# A minibinder against a Butyrivibrio leucine-rich repeat protein

A histidine sits amid the strands of this site, with acidic side chains on either side and small hydrophobic patches nearby. It belongs to the target, a leucine-rich repeat domain-containing protein from an unclassified Butyrivibrio.

Target sequence: MQCIDTDISSIDTGLFPKLRDLQIGGTKIDSIDLSNNPELEALDVSDTVIGNLDLSNNPKLMAVHCSNCDNLCSLDLKNNPHIQEISIDYSGISKLDVSGFSEINTVVCDMDDEILGCDERLILRRDK

Starting binder, 63 residues: LPASLLPSGDPKDPSYAMRAVFWYPRYGYSFEEIIDYLANERGFSEEAIEFAKLYERVRRRNQ

Predicted complex (target, then binder):
């Protein structure tokens, strides 16, 4: 589902229980309920004002893009064992520990962000 | 390439180029098609394009 560059401020994801891909980048959405999306594999919330992201019901999630999410200050991935890609560049997140993620292959962040638990070759840093 | 797969934004911002390299392949577009589109149709800067190429290289190395 691709809901980009719209004035949409909410979406009822419970209407799409088999959703695997969700892109809401550039929308006015400030919160998203993903508790009814157990098949979700890829999420892009970049360029939103989202301040909280509950991923506890998304065990198949492989990629999360939070680029330019100034209001997102933490990301809890304890229930997302299959994460391969994470983007936190220009977010409120400054520290990310990925030591528990055996499938991690790419982390995108700011120059000053502290990334723990992966090979430096997996980390892509943007200038501020 | 369908513009609905990539939000409008600053073509100097590497995050849009990176996300194009992430999203377009899921809908059957090749890396070469994506780079050509970004450079020639969307007017992305050389710096943003180089970041997208580095992103692709990192992802392929680990597959």
């Amino acid at each position: 589902m691709q809901c980009i560059d719209t004035d949409i401020s909410s979406i009822d994801t419970g209407l799409f229980p088999k959703l695997r891909d969700l892109q809401i980048g550039g929308t006015k959405i400030d919160s998203i309920d993903l508790s009814n999306n157990p098949e979700l594999e890829a999420l892009d919330v970049s360029d939103t004002v989202i301040g909280n992201l509950d991923l506890s019901n998304n065990p198949k999630l492989m990629a999360v893009h939070c680029s330019n999410c100034d209001n997102l200050c933490s990301l809890d991935l304890k229930n997302n064992p299959h994460i391969q890609e994470i983007s936190i560049d220009y977010s409120g997140i400054s520290k990310l520990d990925v030591s528990g993620f055996s499938e991690i292959n790419t982390v995108v962040c700011d120059m000053d962000d502290e990334i723990l638990g992966c090979d430096e070759r997996l980390i892509l840093r943007r200038d501020k | 390439l369908p513009a609905s797969l990539l939000p409008s934004g600053d073509p100097k911002d590497p995050s849009y180029a990176m996300r194009a390299v992430f999203w377009y392949p899921r809908y059957g577009y090749s890396f070469e098609e994506i780079i050509d589109y970004l450079a020639n149709e969307r007017g992305f800067s050389e710096e943003a394009i180089e970041f997208a190429k580095l992103y692709e290289r990192v992802r392929r190395r680990n597959q």

All structures and binding outcomes here were computed, and none was measured. Each mutant was built on and compared with the baseline, the best design up to that point.

## p.Phe51Tyr/p.Tyr55Met

In the binder's third helix, Phe51 lay against target Val108, Leu124 and Arg126, while Tyr55 hydrogen-bonded to target Glu85 and rested on Thr106, Val108 and Leu124. With both swaps, predicted binding got worse. Tyr51 lost Val108, and Met55 kept the packing but not the hydrogen bond. Either loss could have been responsible.

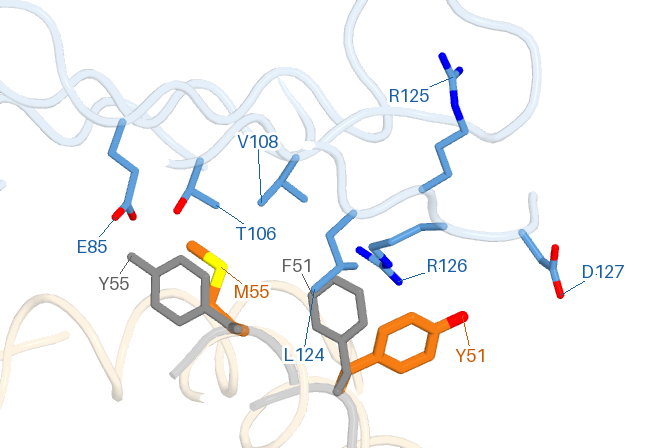
p.Phe51Tyr/p.Tyr55Met near target Glu85, Val108, Leu124 and Arg126, with old side chains gray, new ones orange and target residues blue. Only one of the repeated predictions is pictured each time, with dashes for its possible hydrogen bonds; the text counts only contacts that most of the models share.

## p.Met18Arg

Met18, in the binder's first helix, touched target Val108. The mutant was predicted to bind more avidly and became the baseline. Arg18 kept that contact and added hydrogen bonds to target His65, Ser67 and Ser87. Its long stem apparently stood in for methionine while its guanidinium satisfied the polar surface beyond.

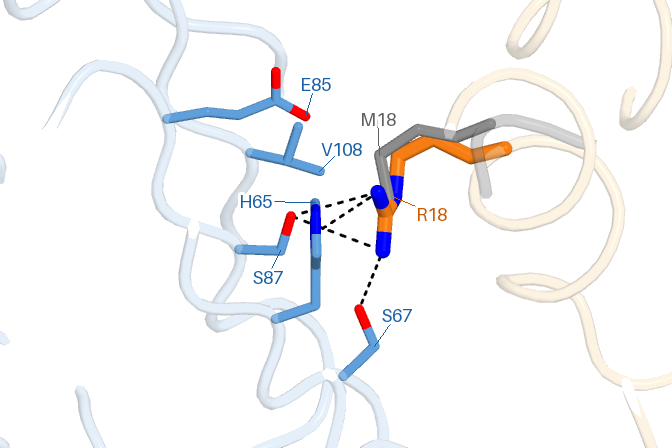
p.Met18Arg with target His65, Ser67, Ser87 and Val108.

## p.Leu6Lys/p.Phe22Asn/p.Phe51Glu

Binder Leu6, in the opening loop, touched target Gln23. Phe22, in the first helix, covered target Ala42, Ala63, His65 and Glu85, and Phe51 met the Val108 patch. Carrying these swaps, the binder was severely impaired in predicted binding. No reliable docking emerged. Stripping out so much hydrophobic surface probably hurt, though no single swap could be blamed.

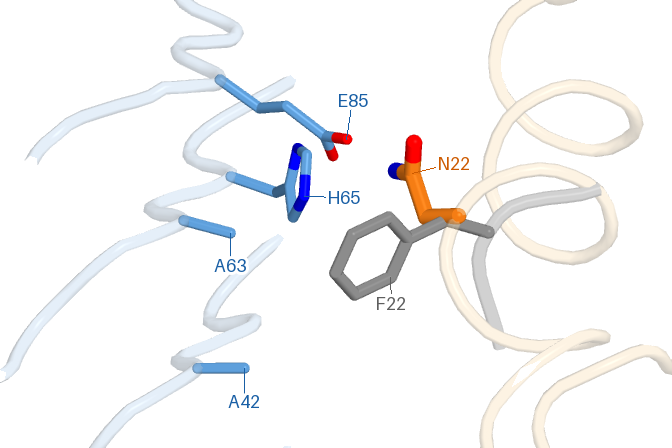
p.Phe22Asn with target Ala42, Ala63, His65 and Glu85.

## p.Ser8Tyr/p.Phe22Arg

Binder Ser8, in the loop, only grazed target Thr6 and Asp47, whereas Phe22 filled the space over the target's alanines. When the pair was modeled, the complex was greatly destabilized, and the binder could not be placed with confidence. Alanine methyls offer little to a charged group, which made Arg22 the likelier culprit, although Tyr8 may have contributed.

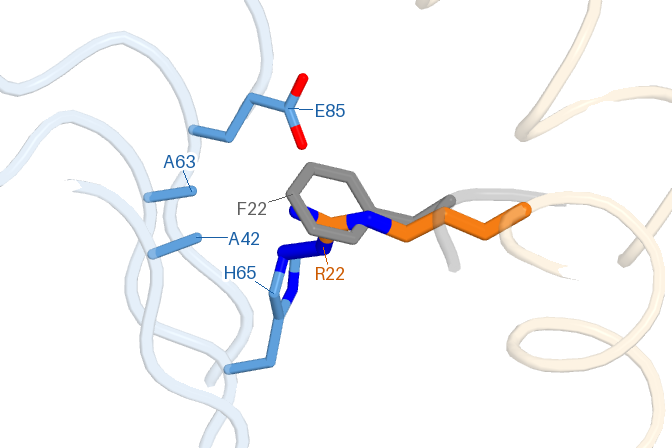
p.Phe22Arg with target Ala42, Ala63, His65 and Glu85.

## p.Tyr55Trp

Binder Tyr55 combined ring packing with its hydrogen bond to target Glu85. Versus the baseline, this mutant was predicted to be much the weaker binder, with no trustworthy pose. Tryptophan is larger and lacks the hydroxyl, so this position probably needed tyrosine's particular shape and donor.

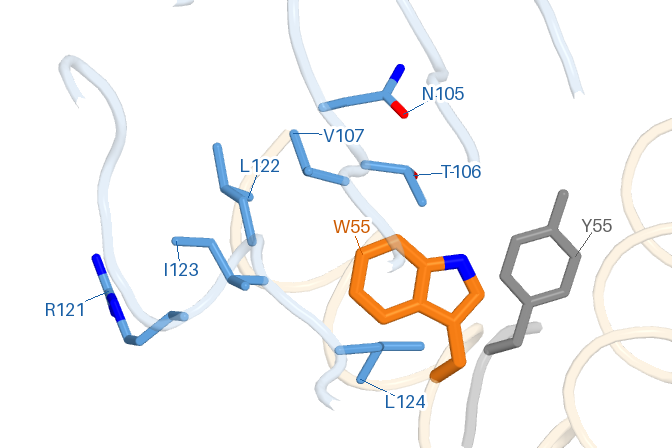
p.Tyr55Trp with target Asn105, Thr106, Leu122 and Leu124.

## p.Tyr27Gln

Tyr27, in the binder's first helix, leaned on target Gln2. Here, predicted binding got worse. Gln27 made no lasting contact, and the binder's opening loop shifted its contacts. The ring's reach and flat face seem to have been useful at this edge.

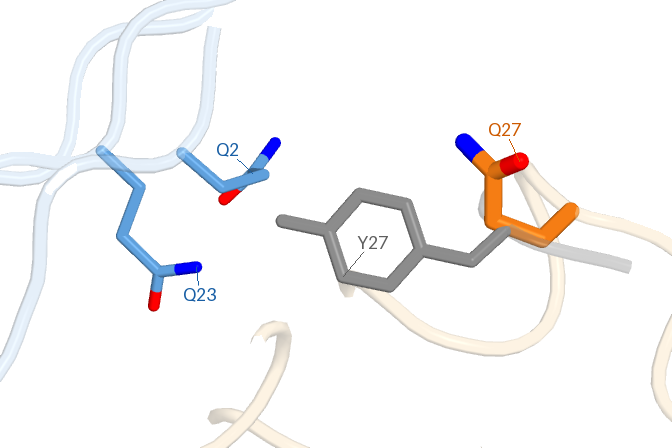
p.Tyr27Gln with target Gln2 and Gln23.

## p.Trp23Thr

Binder Trp23, in the first helix, spread across target Asp21, Leu22, Gln23, Ala42 and Asp44, and hydrogen-bonded to Asp44. The mutant was expected to bind far less avidly. Thr23 retained only a new hydrogen bond to target Gln23, presumably a poor exchange for the indole's broad coverage.

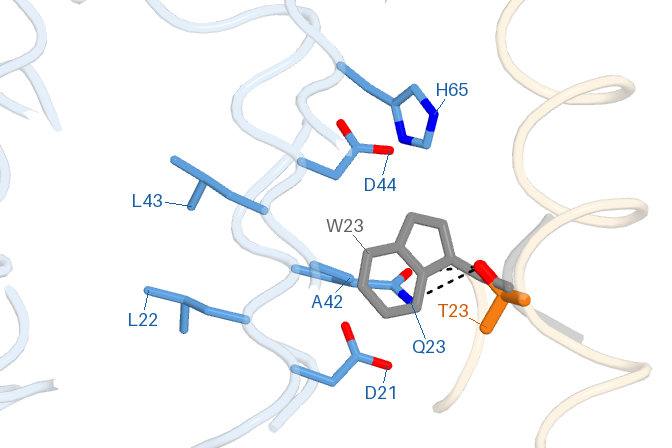
p.Trp23Thr with target Asp21, Gln23, Ala42 and Asp44.

## p.Arg19Asp

On the same helix, binder Arg19 formed a salt bridge with target Asp44, hydrogen-bonded to Gln23 and lay against Ser46. Carrying aspartate there, the binder was badly impaired in predicted binding. Asp19 put a carboxylate beside target Asp44, most likely turning attraction into repulsion.

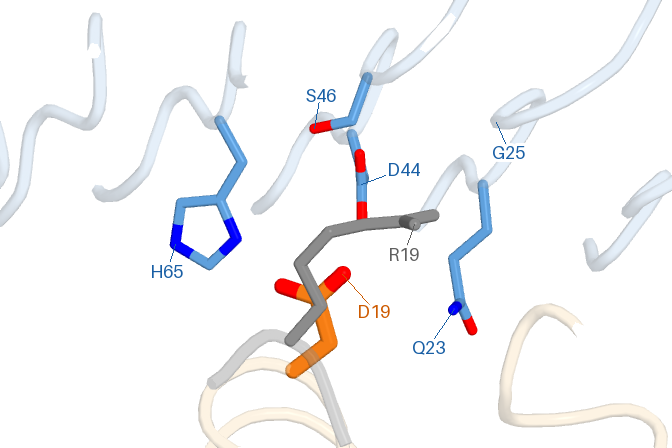
p.Arg19Asp with target Gln23, Asp44 and Ser46.

## p.Asp10Gln/p.Asn62Gln

Binder Asp10, in the loop, brushed target Asp47, and Asn62, in the third helix, hydrogen-bonded to the backbone of target Asn105. When these swaps were modeled, the complex was destabilized. Gln10 had no steady partner, and Gln62 touched target Asn105 and Leu122 without the hydrogen bond. The extra methylene may have misplaced the amide, but that swap was not tested alone.

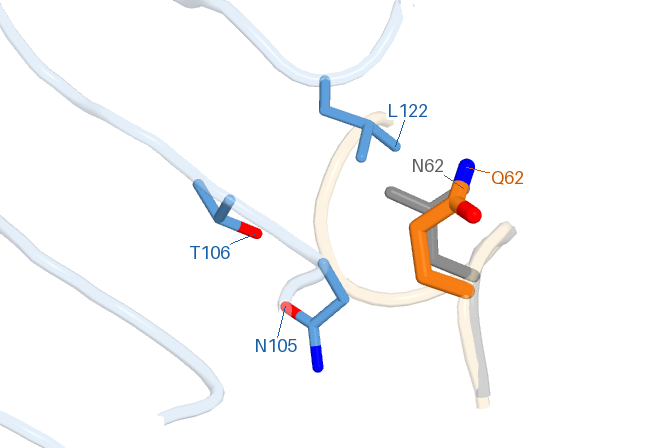
p.Asn62Gln with target Asn105, Thr106 and Leu122.

## p.Tyr16Val/p.Arg57Glu

Neither Tyr16, in the binder's first helix, nor Arg57, in its third, held a steady target contact. The mutant was predicted to be the stronger binder and became the baseline. The new side chains also stayed clear of the target, so direct contacts did not explain the gain. Elsewhere, binder Arg26 gained a salt bridge to target Glu41, and binder Tyr27 a hydrogen bond to target Asp21, suggesting an indirect effect.

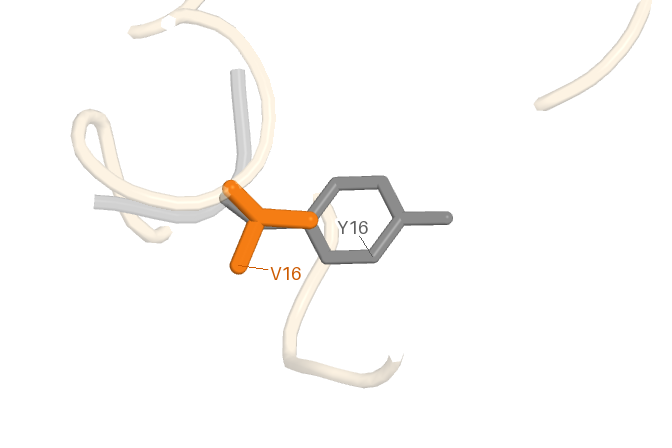
p.Tyr16Val, with no target residue close enough to draw.

## p.Leu6Thr/p.Trp23Ile/p.Phe51Glu

Binder Leu6 now only skimmed target Gln23, Trp23 hydrogen-bonded to target Gln23 and Asp44, and Phe51 remained on the Val108 patch. With all three swapped, predicted binding got much worse. Thr6 made a backbone hydrogen bond to target Gln2, and Glu51 traded Val108 and Leu124 for a salt bridge with target Arg126. Ile23 touched only target Asp21 and Gln23. Given the threonine result, losing the indole was the leading suspect.

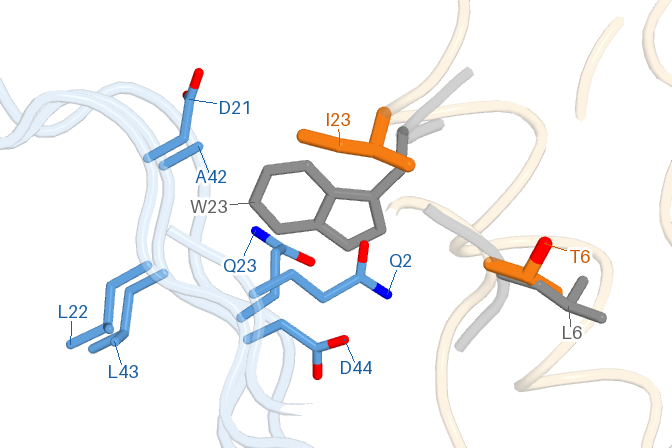
p.Leu6Thr/p.Trp23Ile with target Gln2, Asp21, Gln23 and Asp44.

## p.Arg18Glu/p.Val58Gly

Binder Arg18 now had a salt bridge to target Glu85 alongside its hydrogen bonds, and Val58, in the third helix, touched target Leu122. This mutant was predicted to bind far less avidly. Glu18 hardly reached the target, and Gly58 lost contact. An acid near target Glu85 was probably unwelcome, and glycine may also have loosened the helix.

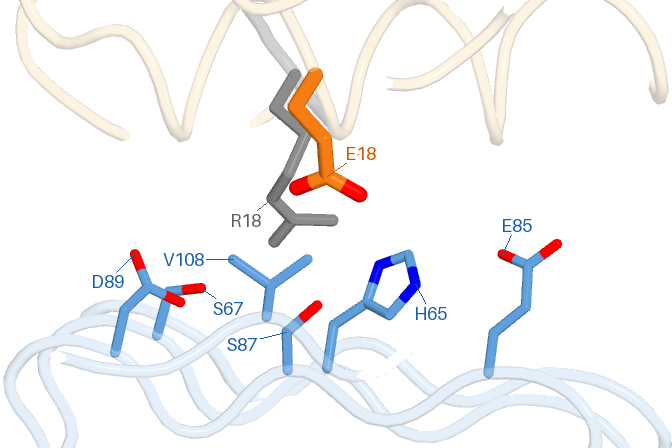
p.Arg18Glu with target His65, Ser67, Glu85 and Ser87.

## p.Pro7Phe/p.Pro14Val

Binder Pro7, in the loop, rested on target Gln23, and Pro14, in the first helix, grazed target Arg126. Carrying both swaps, the binder was impaired in predicted binding. Phe7 found no stable partner, while Val14 settled against target Arg126. The lost contact may have mattered, as may the prolines' restraint on the backbone.

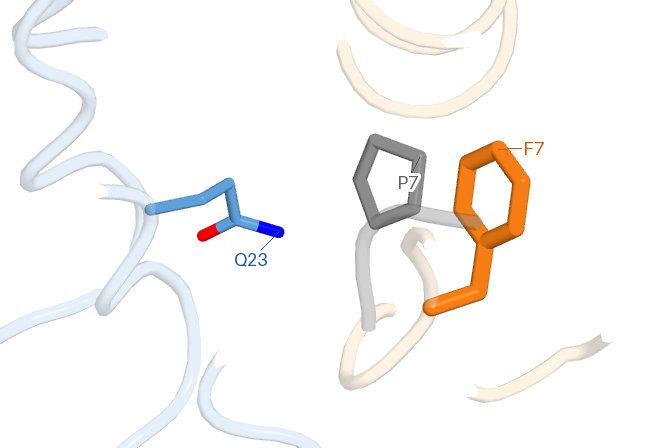
p.Pro7Phe beside target Gln23.

## p.Phe22Met/p.Tyr55Met

Binder Phe22 sat over target Ala42, Ala63 and His65, and Tyr55 still bonded to target Glu85. When the methionines were modeled, the complex was strongly destabilized and had no dependable pose. Flexible hydrophobic chains apparently could not replace both rings at once.

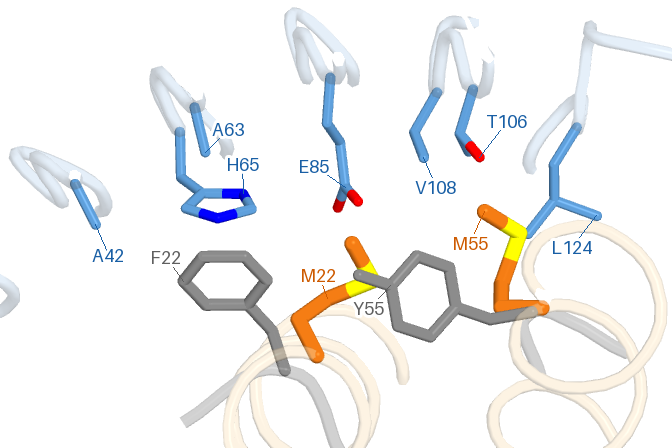
p.Phe22Met/p.Tyr55Met laid onto the earlier design's pose, with target Ala42, His65, Glu85 and Leu124.

## p.Pro25Arg/p.Val58Asn/p.Arg61Leu

Binder Pro25, in the first helix, had no steady target contact. In the third, Val58 touched target Leu122, and Arg61 just reached target Arg121. Versus the baseline, the mutant was predicted to be the stronger binder, and it was carried forward. Asn58 hydrogen-bonded to the backbone of target Arg121 and lay against Leu124, Arg25 brushed target Glu85, and Leu61 made no lasting contact. The new bond, the removal of a like charge near Arg121 and a helix freed of proline could each have helped.

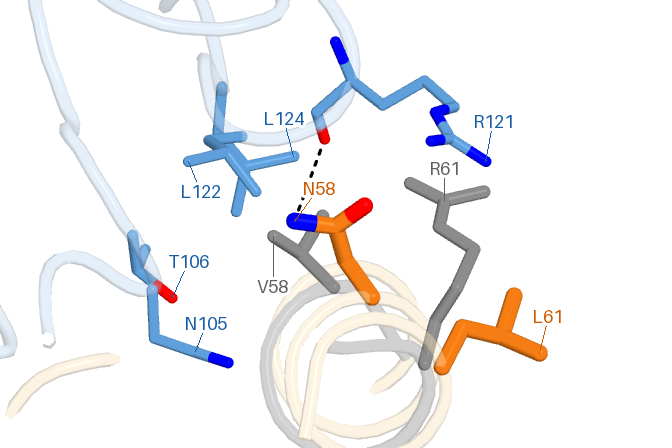
p.Val58Asn/p.Arg61Leu with target Arg121, Leu122 and Leu124.

## p.Ser8Ala/p.Phe51Asn

Binder Ser8 now touched target Gly25 and hydrogen-bonded to the backbone of Gly26, while Phe51 met target Val108 and Arg126. With these swaps, predicted binding stayed about where it was, and the baseline was kept. Ala8 only skimmed the target, and Asn51 had no steady contact, so both original side chains seemed dispensable in this background.

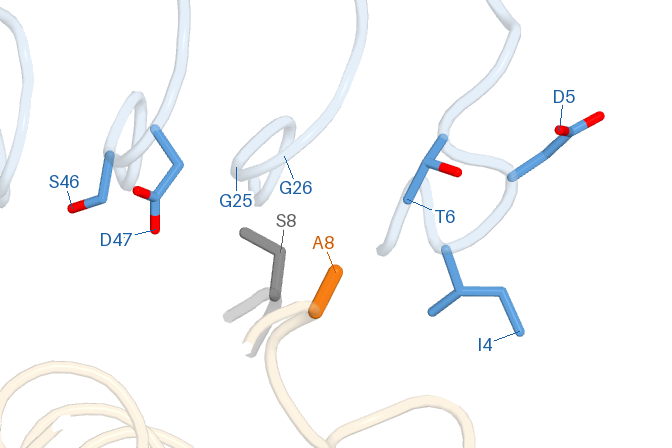
p.Ser8Ala with target Thr6, Gly25, Gly26 and Asp47.

## p.Tyr24Phe

Tyr24, in the binder's first helix, made no consistent target contact. The mutant was expected to bind about as well as the baseline, which was retained. Phe24 likewise stayed off the target, so the hydroxyl presumably added little.

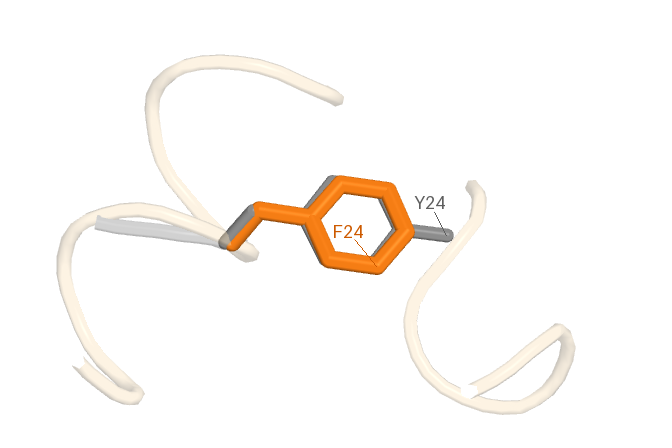
p.Tyr24Phe, with no target residue near enough to draw.

## What this target wants from a binder

The best design carried p.Tyr16Val/p.Met18Arg/p.Pro25Arg/p.Arg57Glu/p.Val58Asn/p.Arg61Leu. It had a confidently modeled interface and was predicted to bind far better than the starting binder.

Final sequence: LPASLLPSGDPKDPSVARRAVFWYRRYGYSFEEIIDYLANERGFSEEAIEFAKLYEENRRLNQ

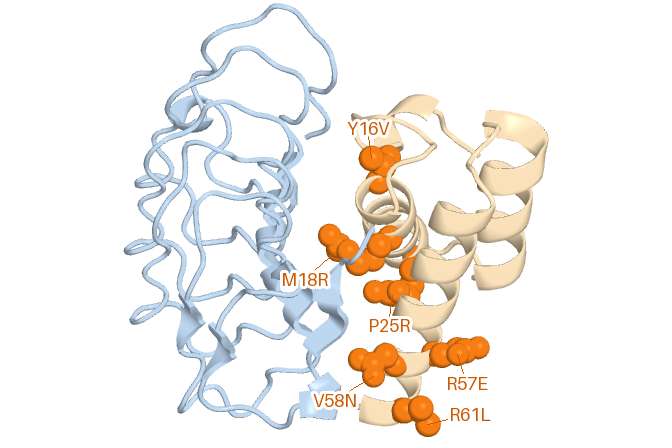
The final complex, with the target pale blue, the binder pale orange and side chains that differ from the start as orange spheres.

The predictions favored a first helix presenting aromatic rings flanked by arginines. Binder Trp23 supplied a broad ring and a donor for target Asp44, Phe22 covered the alanines beside target His65, and Tyr27 held the edge at target Gln2 and Asp21. Binder Arg18 served target His65, Ser67, Glu85 and Ser87, while Arg19 paired with target Asp44 and Arg26 with target Asp21 and Glu41.

On the third helix, they favored Tyr55 for target Glu85 and, less certainly, asparagines at 58 and 62 to bond with the target's backbone. Binder positions 8, 24 and 51 tolerated alanine, phenylalanine and asparagine, respectively.

The predictions argued against acids at binder positions 18 and 19, smaller side chains at 23, glutamine at 27 and tryptophan at 55. Every mutant lacking Phe22 also fared badly, although each carried other swaps.